# Substitutions in an antibody against a GAF domain-containing protein

The antibody covers a surface of helices, strands and loops where acidic and basic side chains lie beside a small nonpolar patch. This surface belongs to the target, a GAF domain-containing protein from Actinomycetota. All structures and outcomes described here are computed predictions, not experimental measurements.

Target sequence: MKLCKEIEPQIAELLESMAQSLGTDAAGFAVVNGDESIGYCALYNIADHMGKLSVSKGIDVLGMVLATQKTTVIDNYESFPKAISAWIQVGARSVASAPVLVNGNLVGAMTALSIDKKRNFSQADVETIEAFAGRAASLLEVAMSRQT

Starting antibody Fv: VH: QVQLQQSDAELVKPGASVKISCKASGYPFIVNFIHWVKQKPEQGLEWIGYIRPSDGEMKYNEKFKGKATLTADKSSSTAYMQLNSLTSEDSAVYFCKMSVASYWGQGTTLTVSS VL: DIVMTQSQKFMSTSLGNRVSVTCKASQNIENDLAWFQQKPGQSPKTLIYSAKVQNSGVPDRFTGSGSGTDFTLTINNVQSEDLAEYFCQQTEDTRFTFGGGTKLEIK

Here is the predicted structure of the unmutated complex.
Amino acid sequence: MKLCKEIEPQIAELLESMAQSLGTDAAGFAVVNGDESIGYCALYNIADHMGKLSVSKGIDVLGMVLATQKTTVIDNYESFPKAISAWIQVGARSVASAPVLVNGNLVGAMTALSIDKKRNFSQADVETIEAFAGRAASLLEVAMSRQT
Amino acid sequence: QVQLQQSDAELVKPGASVKISCKASGYPFIVNFIHWVKQKPEQGLEWIGYIRPSDGEMKYNEKFKGKATLTADKSSSTAYMQLNSLTSEDSAVYFCKMSVASYWGQGTTLTVSS
Amino acid sequence: DIVMTQSQKFMSTSLGNRVSVTCKASQNIENDLAWFQQKPGQSPKTLIYSAKVQNSGVPDRFTGSGSGTDFTLTINNVQSEDLAEYFCQQTEDTRFTFGGGTKLEIK
């Protein structure tokens, strides 16, 4: 969470830009807490209390990224067996999340969300999300090097 | 958790206008679509339109263009529907609802009587 | 527009029985179907969303099934409080359309 605060303005710009590039309603940047959980520390167009949610491996889209370290697409979130009710209650319908890797290590995830409408995420959309995850990784890498 | 509270029943004369409110509590509806639905006695549900308070995106059923005007106030978490040029055909119960299937307002009964 | 059809406008049953309310979509809507219960003088209450997912607080005797174009709400062990009208709604797109409703009567 300290690292997230350091890069918060740059992450906020990345989230808005990613959402605009994809035409999604919302976006999020998550950070890992060791190997065991992952949670959002920055959100675009989502109420701040959703940033307090942390999930373990296999739960939500974030838990899938934590478990697999691969981009995960959920075209119909309400039908996803490991969806959490808090996200359903805010209207999450389709989500895609890409891992943020620094030197091959998972440090976070970038998530695009469609609210109250379903959509499909194409391969081109996935590549866009992964590109933004790479830019987030660069910001994190710089911030991490300053914490000597 | 989330509750949608609508304004009280209205009794109005033909030709008047009325503004029905729908206030969200428990969760701000800034990014969600707020839908409005009409139900006449012993009839089905009819979709009027939606508004998204965060950016003002809206869509109307063609039948209700010119009849209904949807607005929202983010600061009070309240959506509004104004109905114009009222006739007896507008007498109905009107609901607000979030796109999320779980949340319906309690309904507002409108009676248009000469 | 996606037309939603509930072919039975009225159904009658006895306490403890099992009933099935059907709903047909005019085109494939995958799992994007909700079921509502409306008791006289009340607002609709969501029973099922995403065709099969039971809403919080809904008794286990209410189940949803189907996908694509054909959907069923099943009420097991019908209780007296189940006297209501039941509607389906497609949630595939943002232009909402509803089934005509099925009134359940209890003998």
């Amino acid at each position: 969470m300290k690292l997230c605060k350091e890069i918060e303005p740059q992450i906020a710009e990345l989230l808005e830009s990613m959402a605009q590039s994809l035409g999604t309603d919302a976006a999020g940047f998550a950070v890992v807490n060791g190997d065991e959980s992952i949670g959002y520390c920055a959100l675009y167009n989502i109420a701040d209390h959703m940033g307090k949610l942390s999930v373990s491996k296999g739960i939500d889209v974030l838990g899938m990224v934590l478990a697999t370290q691969k981009t995960t697409v959920i075209d119909n979130y309400e039908s996803f067996p490991k969806a959490i009710s808090a996200w359903i209650q805010v209207g999450a319908r389709s989500v895609a999340s890409a891992p943020v890797l620094v030197n091959g290590n998972l440090v976070g995830a970038m998530t695009a969300l469609s609210i109250d409408k379903k959509r499909n995420f194409s391969q081109a959309d996935v590549e866009t999300i992964e590109a933004f995850a790479g830019r987030a990784a660069s910001l994190l890498e710089v911030a991490m090097s300053r914490q000597t | 958790q989330v509750q949608l509270q609508q304004s009280d029943a209205e009794l109005v004369k033909p030709g008047a206008s009325v503004k029905i409110s729908c206030k969200a509590s428990g969760y701000p509806f800034i990014v969600n679509f707020i839908h409005w639905v009409k139900q006449k006695p012993e009839q089905g549900l009819e979709w009027i339109g939606y508004i998204r308070p965060s950016d003002g995106e809206m869509k109307y059923n063609e039948k209700f263009k010119g009849k209904a005007t949807l607005t929202a106030d983010k600061s009070s978490s309240t959506a509004y529907m104004q109905l114009n040029s009222l006739t007896s055909e507008d007498s109905a119960v009107y609901f607000c609802k979030m796109s999320v299937a779980s949340y319906w307002g309690q309904g507002t009964t409108l009676t248009v009587s000469s | 527009d996606i037309v939603m059809t509930q072919s039975q406008k009225f159904m009658s049953t006895s306490l403890g029985n099992r009933v099935s309310v059907t709903c047909k979509a005019s085109q494939n809507i995958e799992n994007d179907l909700a079921w509502f219960q409306q008791k006289p003088g009340q607002s609709p209450k969501t029973l099922i969303y995403s065709a099969k997912v039971q809403n919080s607080g809904v008794p286990d005797r209410f189940t949803g099934s189907g996908s694509g174009t054909d959907f069923t709400l099943t009420i097991n062990n019908v209780q007296s409080e189940d006297l209501a009208e039941y509607f389906c709604q497609q949630t595939e797109d943002t232009r909402f359309t509803f089934g005509g409703g099925t009134k359940l009567e209890i003998k």

Numbering is sequential along each chain. Antibody residues are marked heavy or light, and the template is the best design so far.

## Heavy serine 54 to asparagine

Heavy Ser54, in CDR-H2, makes no lasting contact with the target. Asparagine here is disfavored by the calculation. The mutant cannot be placed reliably on the target, and the contacts do not explain why.

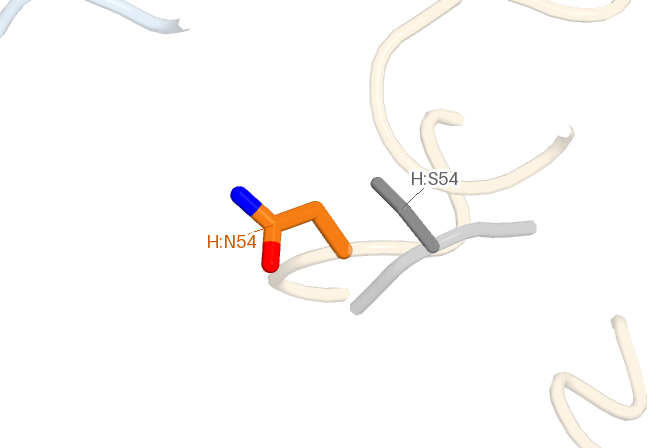
Heavy serine 54 to asparagine, with the old side chain gray and the new one orange; target residues, otherwise blue, are too distant to appear. In every panel, a dashed line is a polar contact in that particular model; some don't hold up in repeat predictions, and the text doesn't count them.

## Light aspartate 32 to asparagine

Light Asp32, in CDR-L1, forms salt bridges with target Arg93 and Lys118. The calculation disfavors its amide counterpart, and no dependable binding geometry emerges. Because asparagine is similar in size, the lost negative charge is the likely cause.

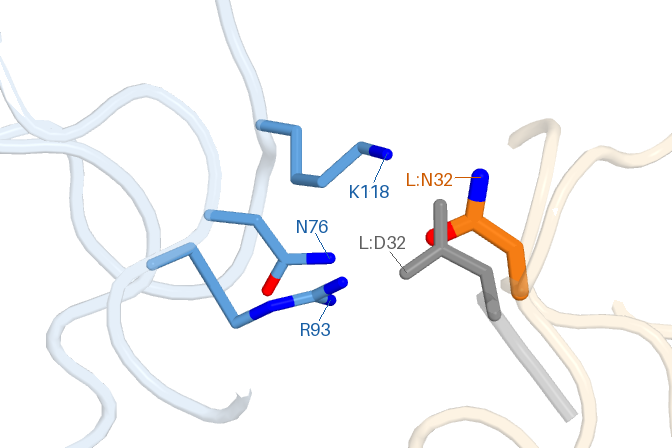
Light aspartate 32 to asparagine, overlaid on the template's pose beside target Asn76, Arg93 and Lys118.

## Heavy phenylalanine 33 to glutamate

In CDR-H1, heavy Phe33 rests against target Asp116 and Lys117, and its backbone hydrogen-bonds to Asp116. The glutamate mutant is disfavored, and its placement is uncertain. Exchanging a broad ring for an acid probably sacrifices packing and repels the target aspartate.

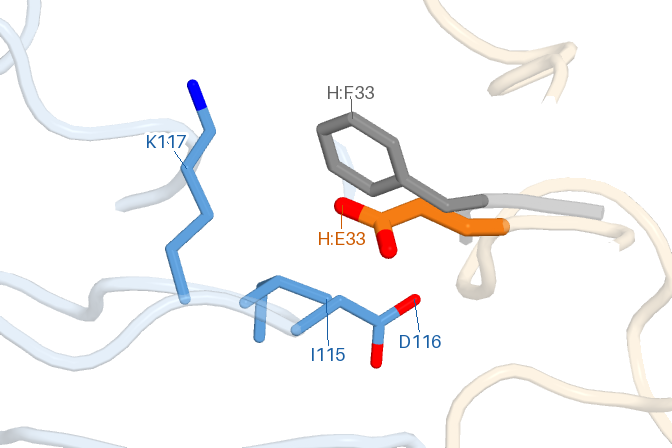
Heavy phenylalanine 33 to glutamate, overlaid on the template's pose beside target Ile115, Asp116 and Lys117.

## Heavy isoleucine 30 to threonine

Heavy Ile30, also in CDR-H1, has no consistent partner on the target. Threonine is favored by the calculation, and this mutant becomes the template.

Heavy Thr30 hydrogen-bonds to target Asn45. Nearby, heavy Pro28 gains contact with target Ile46, and heavy Val31 with target Asp25 and Ile115. Threonine keeps isoleucine's branched shape while adding a hydroxyl, which may help the loop settle against the target.

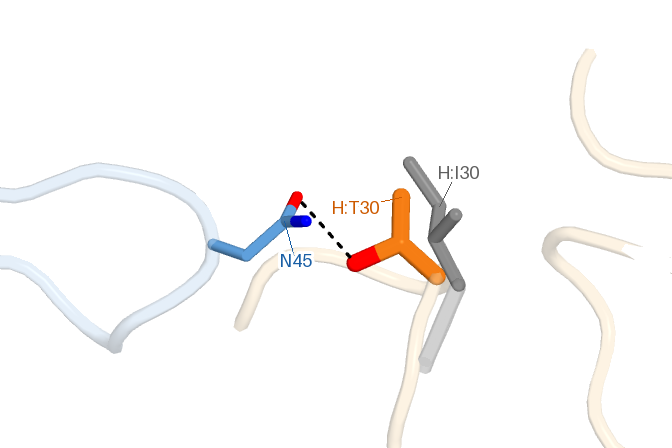
Heavy isoleucine 30 to threonine near target Asn45, with the old antibody overlaid on the new pose.

## Heavy threonine 30 to aspartate and serine 99 to glycine; light aspartate 32 to glutamate and serine 56 to glycine

Heavy Thr30 hydrogen-bonds to target Asn45, and heavy Ser99, in CDR-H3, to target Asp116. Light Asp32 pairs with target Arg93 and Lys118 while lying near the like-charged Glu78. Light Ser56, in CDR-L2, grazes target Gln89.

Together, the substitutions are strongly disfavored, and none is kept. No convincing complex is predicted. Lost hydrogen bonds, looser loops or a longer acid in a crowded site could all contribute, but their effects cannot be separated.

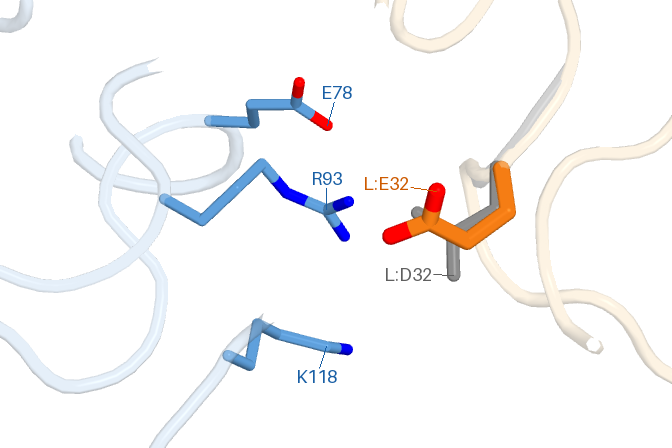
Light aspartate 32 to glutamate, overlaid on the template's pose beside target Glu78, Arg93 and Lys118.

## Light tyrosine 49 to arginine

The framework residue light Tyr49 lies against Ile88 and Gln89 in a target helix. The calculation strongly disfavors arginine and leaves the antibody's position unresolved. A flexible, charged side chain is probably a poor replacement for a ring covering nonpolar surface.

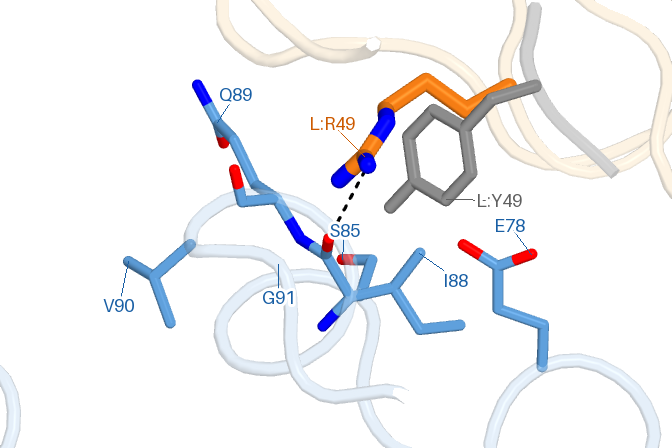
Light tyrosine 49 to arginine, with target residues including Glu78, Ser85, Ile88 and Gln89.

## Heavy serine 99 to arginine

Heavy Ser99 makes a hydrogen bond with target Asp116. Arginine is favored and enters the template.

Heavy Arg99 forms a salt bridge with target Glu78 and lies along target Arg93 and Asp116. Its reach and new charge pairing appear to outweigh repulsion from the target arginine.

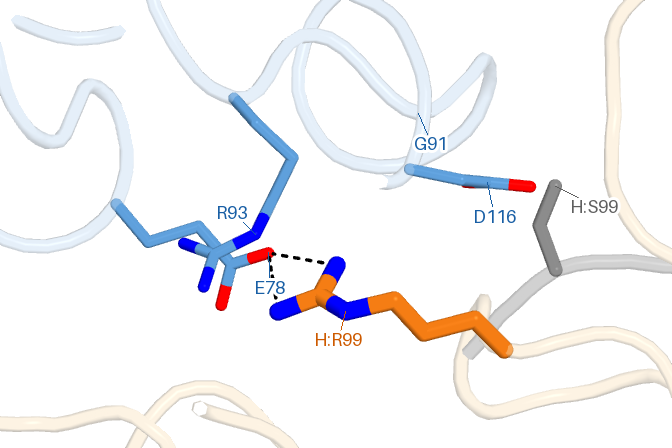
Heavy serine 99 to arginine, with target Glu78, Gly91, Arg93 and Asp116.

## Heavy arginine 99 to glycine

Heavy Arg99 now contacts target Glu78, Arg93 and Asp116. Removing its side chain is disfavored by the calculation. Glycine only brushes target Asp116, which supports the inference that arginine's salt bridge and packing are useful.

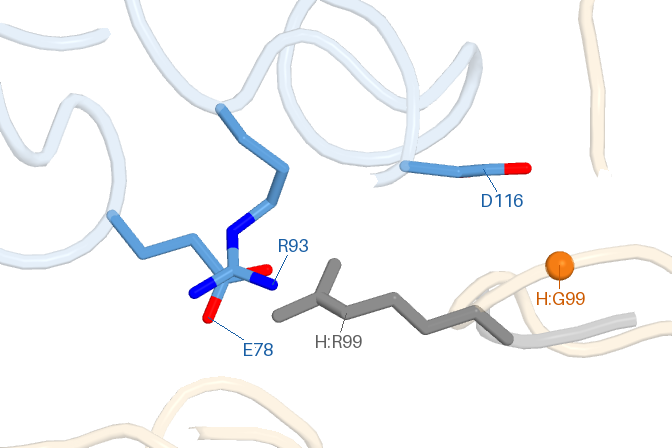
Heavy arginine 99 to glycine, with target Glu78, Arg93 and Asp116.

## Heavy phenylalanine 33 to valine

Heavy Phe33 covers target Asp116 and Lys117. The calculation disfavors the smaller valine.

The backbone hydrogen bond and packing with target Asp116 survive, but target Lys117 loses contact with both this residue and light Thr94. Alongside the glutamate result, this suggests that the ring's bulk matters and that nonpolar character alone is insufficient.

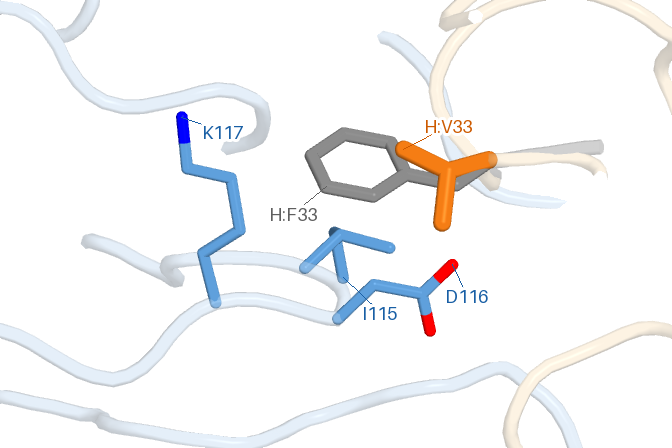
Heavy phenylalanine 33 to valine, with target Ile115, Asp116 and Lys117.

## Heavy asparagine 32 to aspartate

Heavy Asn32, in CDR-H1, hydrogen-bonds to the backbone of target Val90 and to target Asp116, against which it also rests. Aspartate is strongly disfavored, with no trustworthy arrangement of the complex. The likely reason is that a hydrogen-bond donor becomes a negative charge facing a carbonyl and another acid.

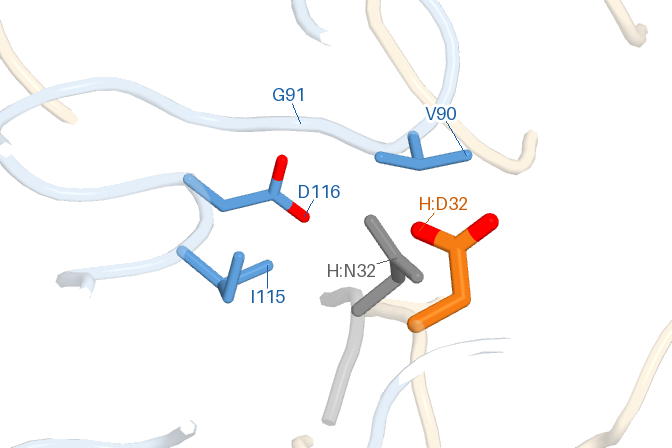
Heavy asparagine 32 to aspartate, overlaid on the template's pose beside target Val90, Gly91, Ile115 and Asp116.

## Light glutamate 92 to lysine

In CDR-L3, light Glu92 lies against target Lys118 in a salt bridge, while its backbone hydrogen-bonds to target Arg93. Reversing the charge is disfavored.

The backbone bond remains, but contact with target Lys118 disappears, as does that between heavy Val31 and target Asp25. The lost charge pairing is the simplest explanation.

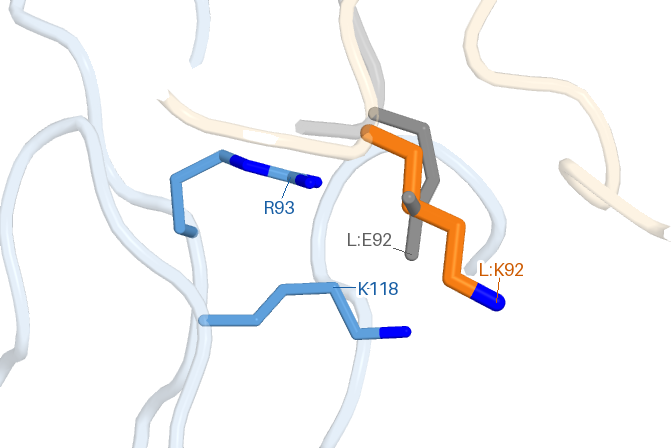
Light glutamate 92 to lysine, with target Arg93 and Lys118.

## Heavy asparagine 32 to histidine

Heavy Asn32 links the target's Val90 backbone and Asp116 through hydrogen bonds. The histidine mutant is disfavored by the calculation.

Histidine keeps those bonds and shifts its packing from target Asp116 to Val90 and Ile115. The rigid ring may fit less comfortably, but the contacts offer no clear explanation.

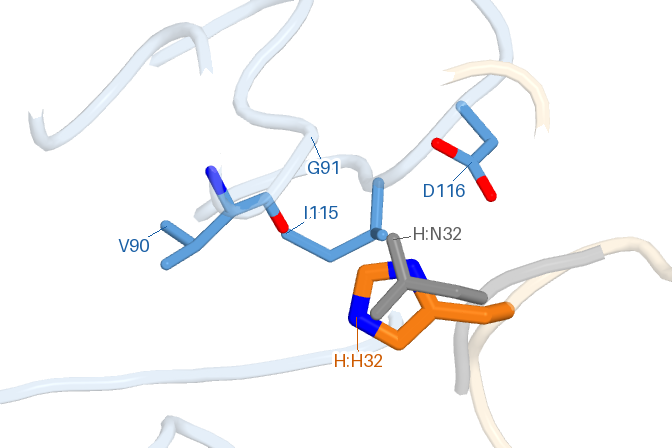
Heavy asparagine 32 to histidine, with target Val90, Gly91, Ile115 and Asp116.

## Heavy asparagine 32 to arginine, serine 54 to asparagine and valine 100 to alanine; light valine 53 to isoleucine

Heavy Asn32 bonds to target Val90 and Asp116, and heavy Val100, in CDR-H3, touches target Gln89. Neither heavy Ser54 nor light Val53, in CDR-L2, has a stable contact. The calculation favors the combination, and all four substitutions join the template.

Heavy Arg32 forms a salt bridge with target Asp116, hydrogen-bonds to the Gln89 backbone and presses against Val90 and Asp116. Light Ile53 reaches target Ser85, heavy Ala100 skims target Glu78, and heavy Asn54 still lacks a partner.

A flexible, positive donor plausibly suits the site where aspartate and histidine are disfavored, but no single substitution can take the credit. Heavy Asn54, disfavored alone in the starting design, may simply be carried along.

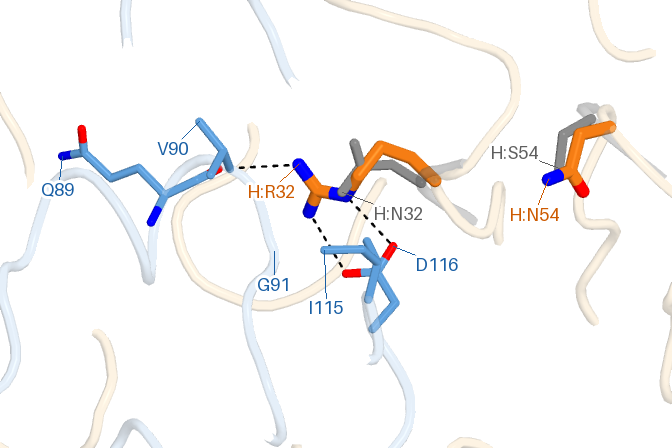
Heavy asparagine 32 to arginine and heavy serine 54 to asparagine, with target Gln89, Val90, Gly91, Ile115 and Asp116.

## Light glutamate 92 to arginine

Light Glu92 still pairs with target Lys118. Arginine in its place is disfavored.

The backbone bond to target Arg93 persists, but a positive charge now sits near target Lys118, and light Glu30 also loses its salt bridge to that lysine. Both charge reversals thus point to a preference for an acid here.

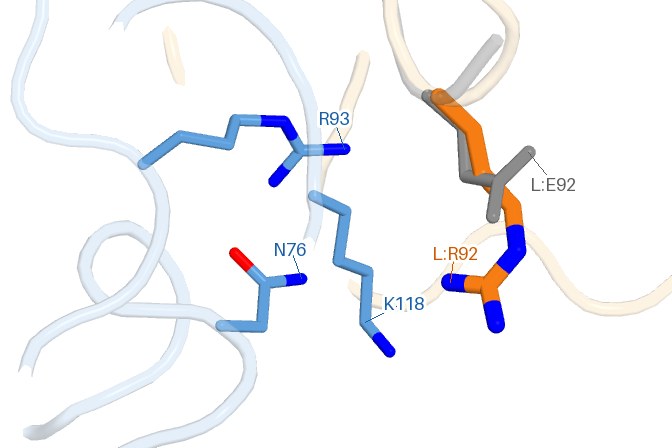
Light glutamate 92 to arginine, with target Asn76, Arg93 and Lys118.

## Heavy valine 31 to serine

Heavy Val31, in CDR-H1, sits against target Asn45. Serine is neither clearly favored nor disfavored, so the template stays.

Serine preserves the contact, and heavy Thr30 gains hydrogen bonds to target Asn45 that the current template lacks. Additional hydrogen bonds therefore need not improve a design.

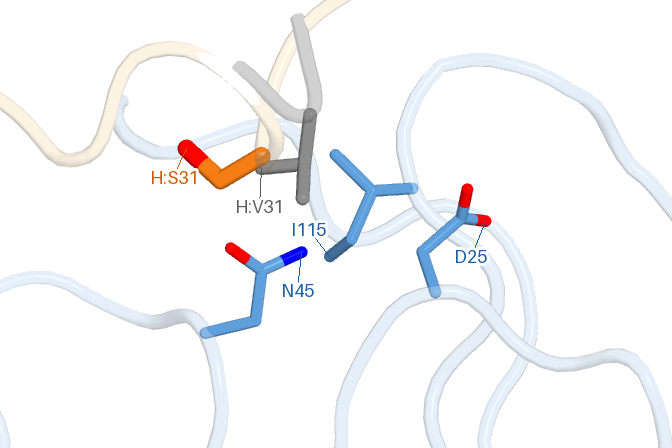
Heavy valine 31 to serine, with target Asp25, Asn45 and Ile115.

## The resulting design and the target's preferences

The best design carries heavy Thr30, Arg32, Asn54, Arg99 and Ala100, together with light Ile53. The calculation strongly favors it over the starting antibody and predicts its interface with confidence.

Final sequence: VH: QVQLQQSDAELVKPGASVKISCKASGYPFTVRFIHWVKQKPEQGLEWIGYIRPNDGEMKYNEKFKGKATLTADKSSSTAYMQLNSLTSEDSAVYFCKMRAASYWGQGTTLTVSS VL: DIVMTQSQKFMSTSLGNRVSVTCKASQNIENDLAWFQQKPGQSPKTLIYSAKIQNSGVPDRFTGSGSGTDFTLTINNVQSEDLAEYFCQQTEDTRFTFGGGTKLEIK

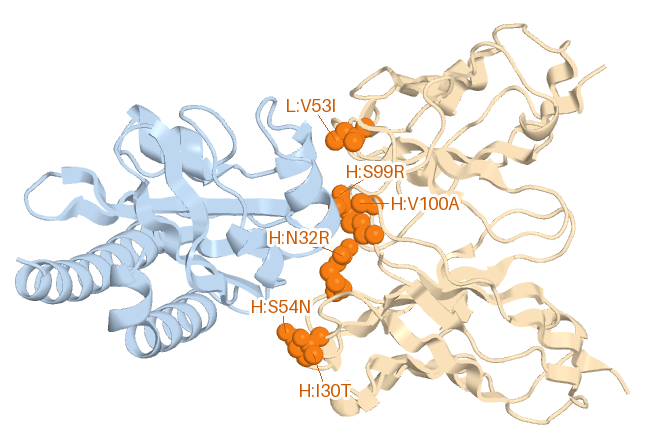
The final complex, with the target pale blue, the antibody pale orange and side chains that differ from the start as orange spheres.

The predictions favor matching charge locally. Acids at light 32 and 92, accompanied by light Glu30, face the target's Arg93 and Lys118. Arginine at heavy 99 reaches target Glu78, and arginine at heavy 32 meets target Asp116, although the latter is tested only in combination. Heavy Arg52 and Glu57 pair with target Asp25 and Lys117, respectively, but their importance is untested.

The predictions also favor aromatic rings at heavy 33, over target Asp116 and Lys117, and at light 49, over target Ile88. Near target Asn45, threonine is preferred to isoleucine at heavy 30, while heavy 31 accepts valine or serine. The changes to avoid, by these calculations, are replacing either ring, neutralizing light 32, making light 92 positive, stripping heavy 99 to glycine, and placing histidine or especially aspartate at heavy 32.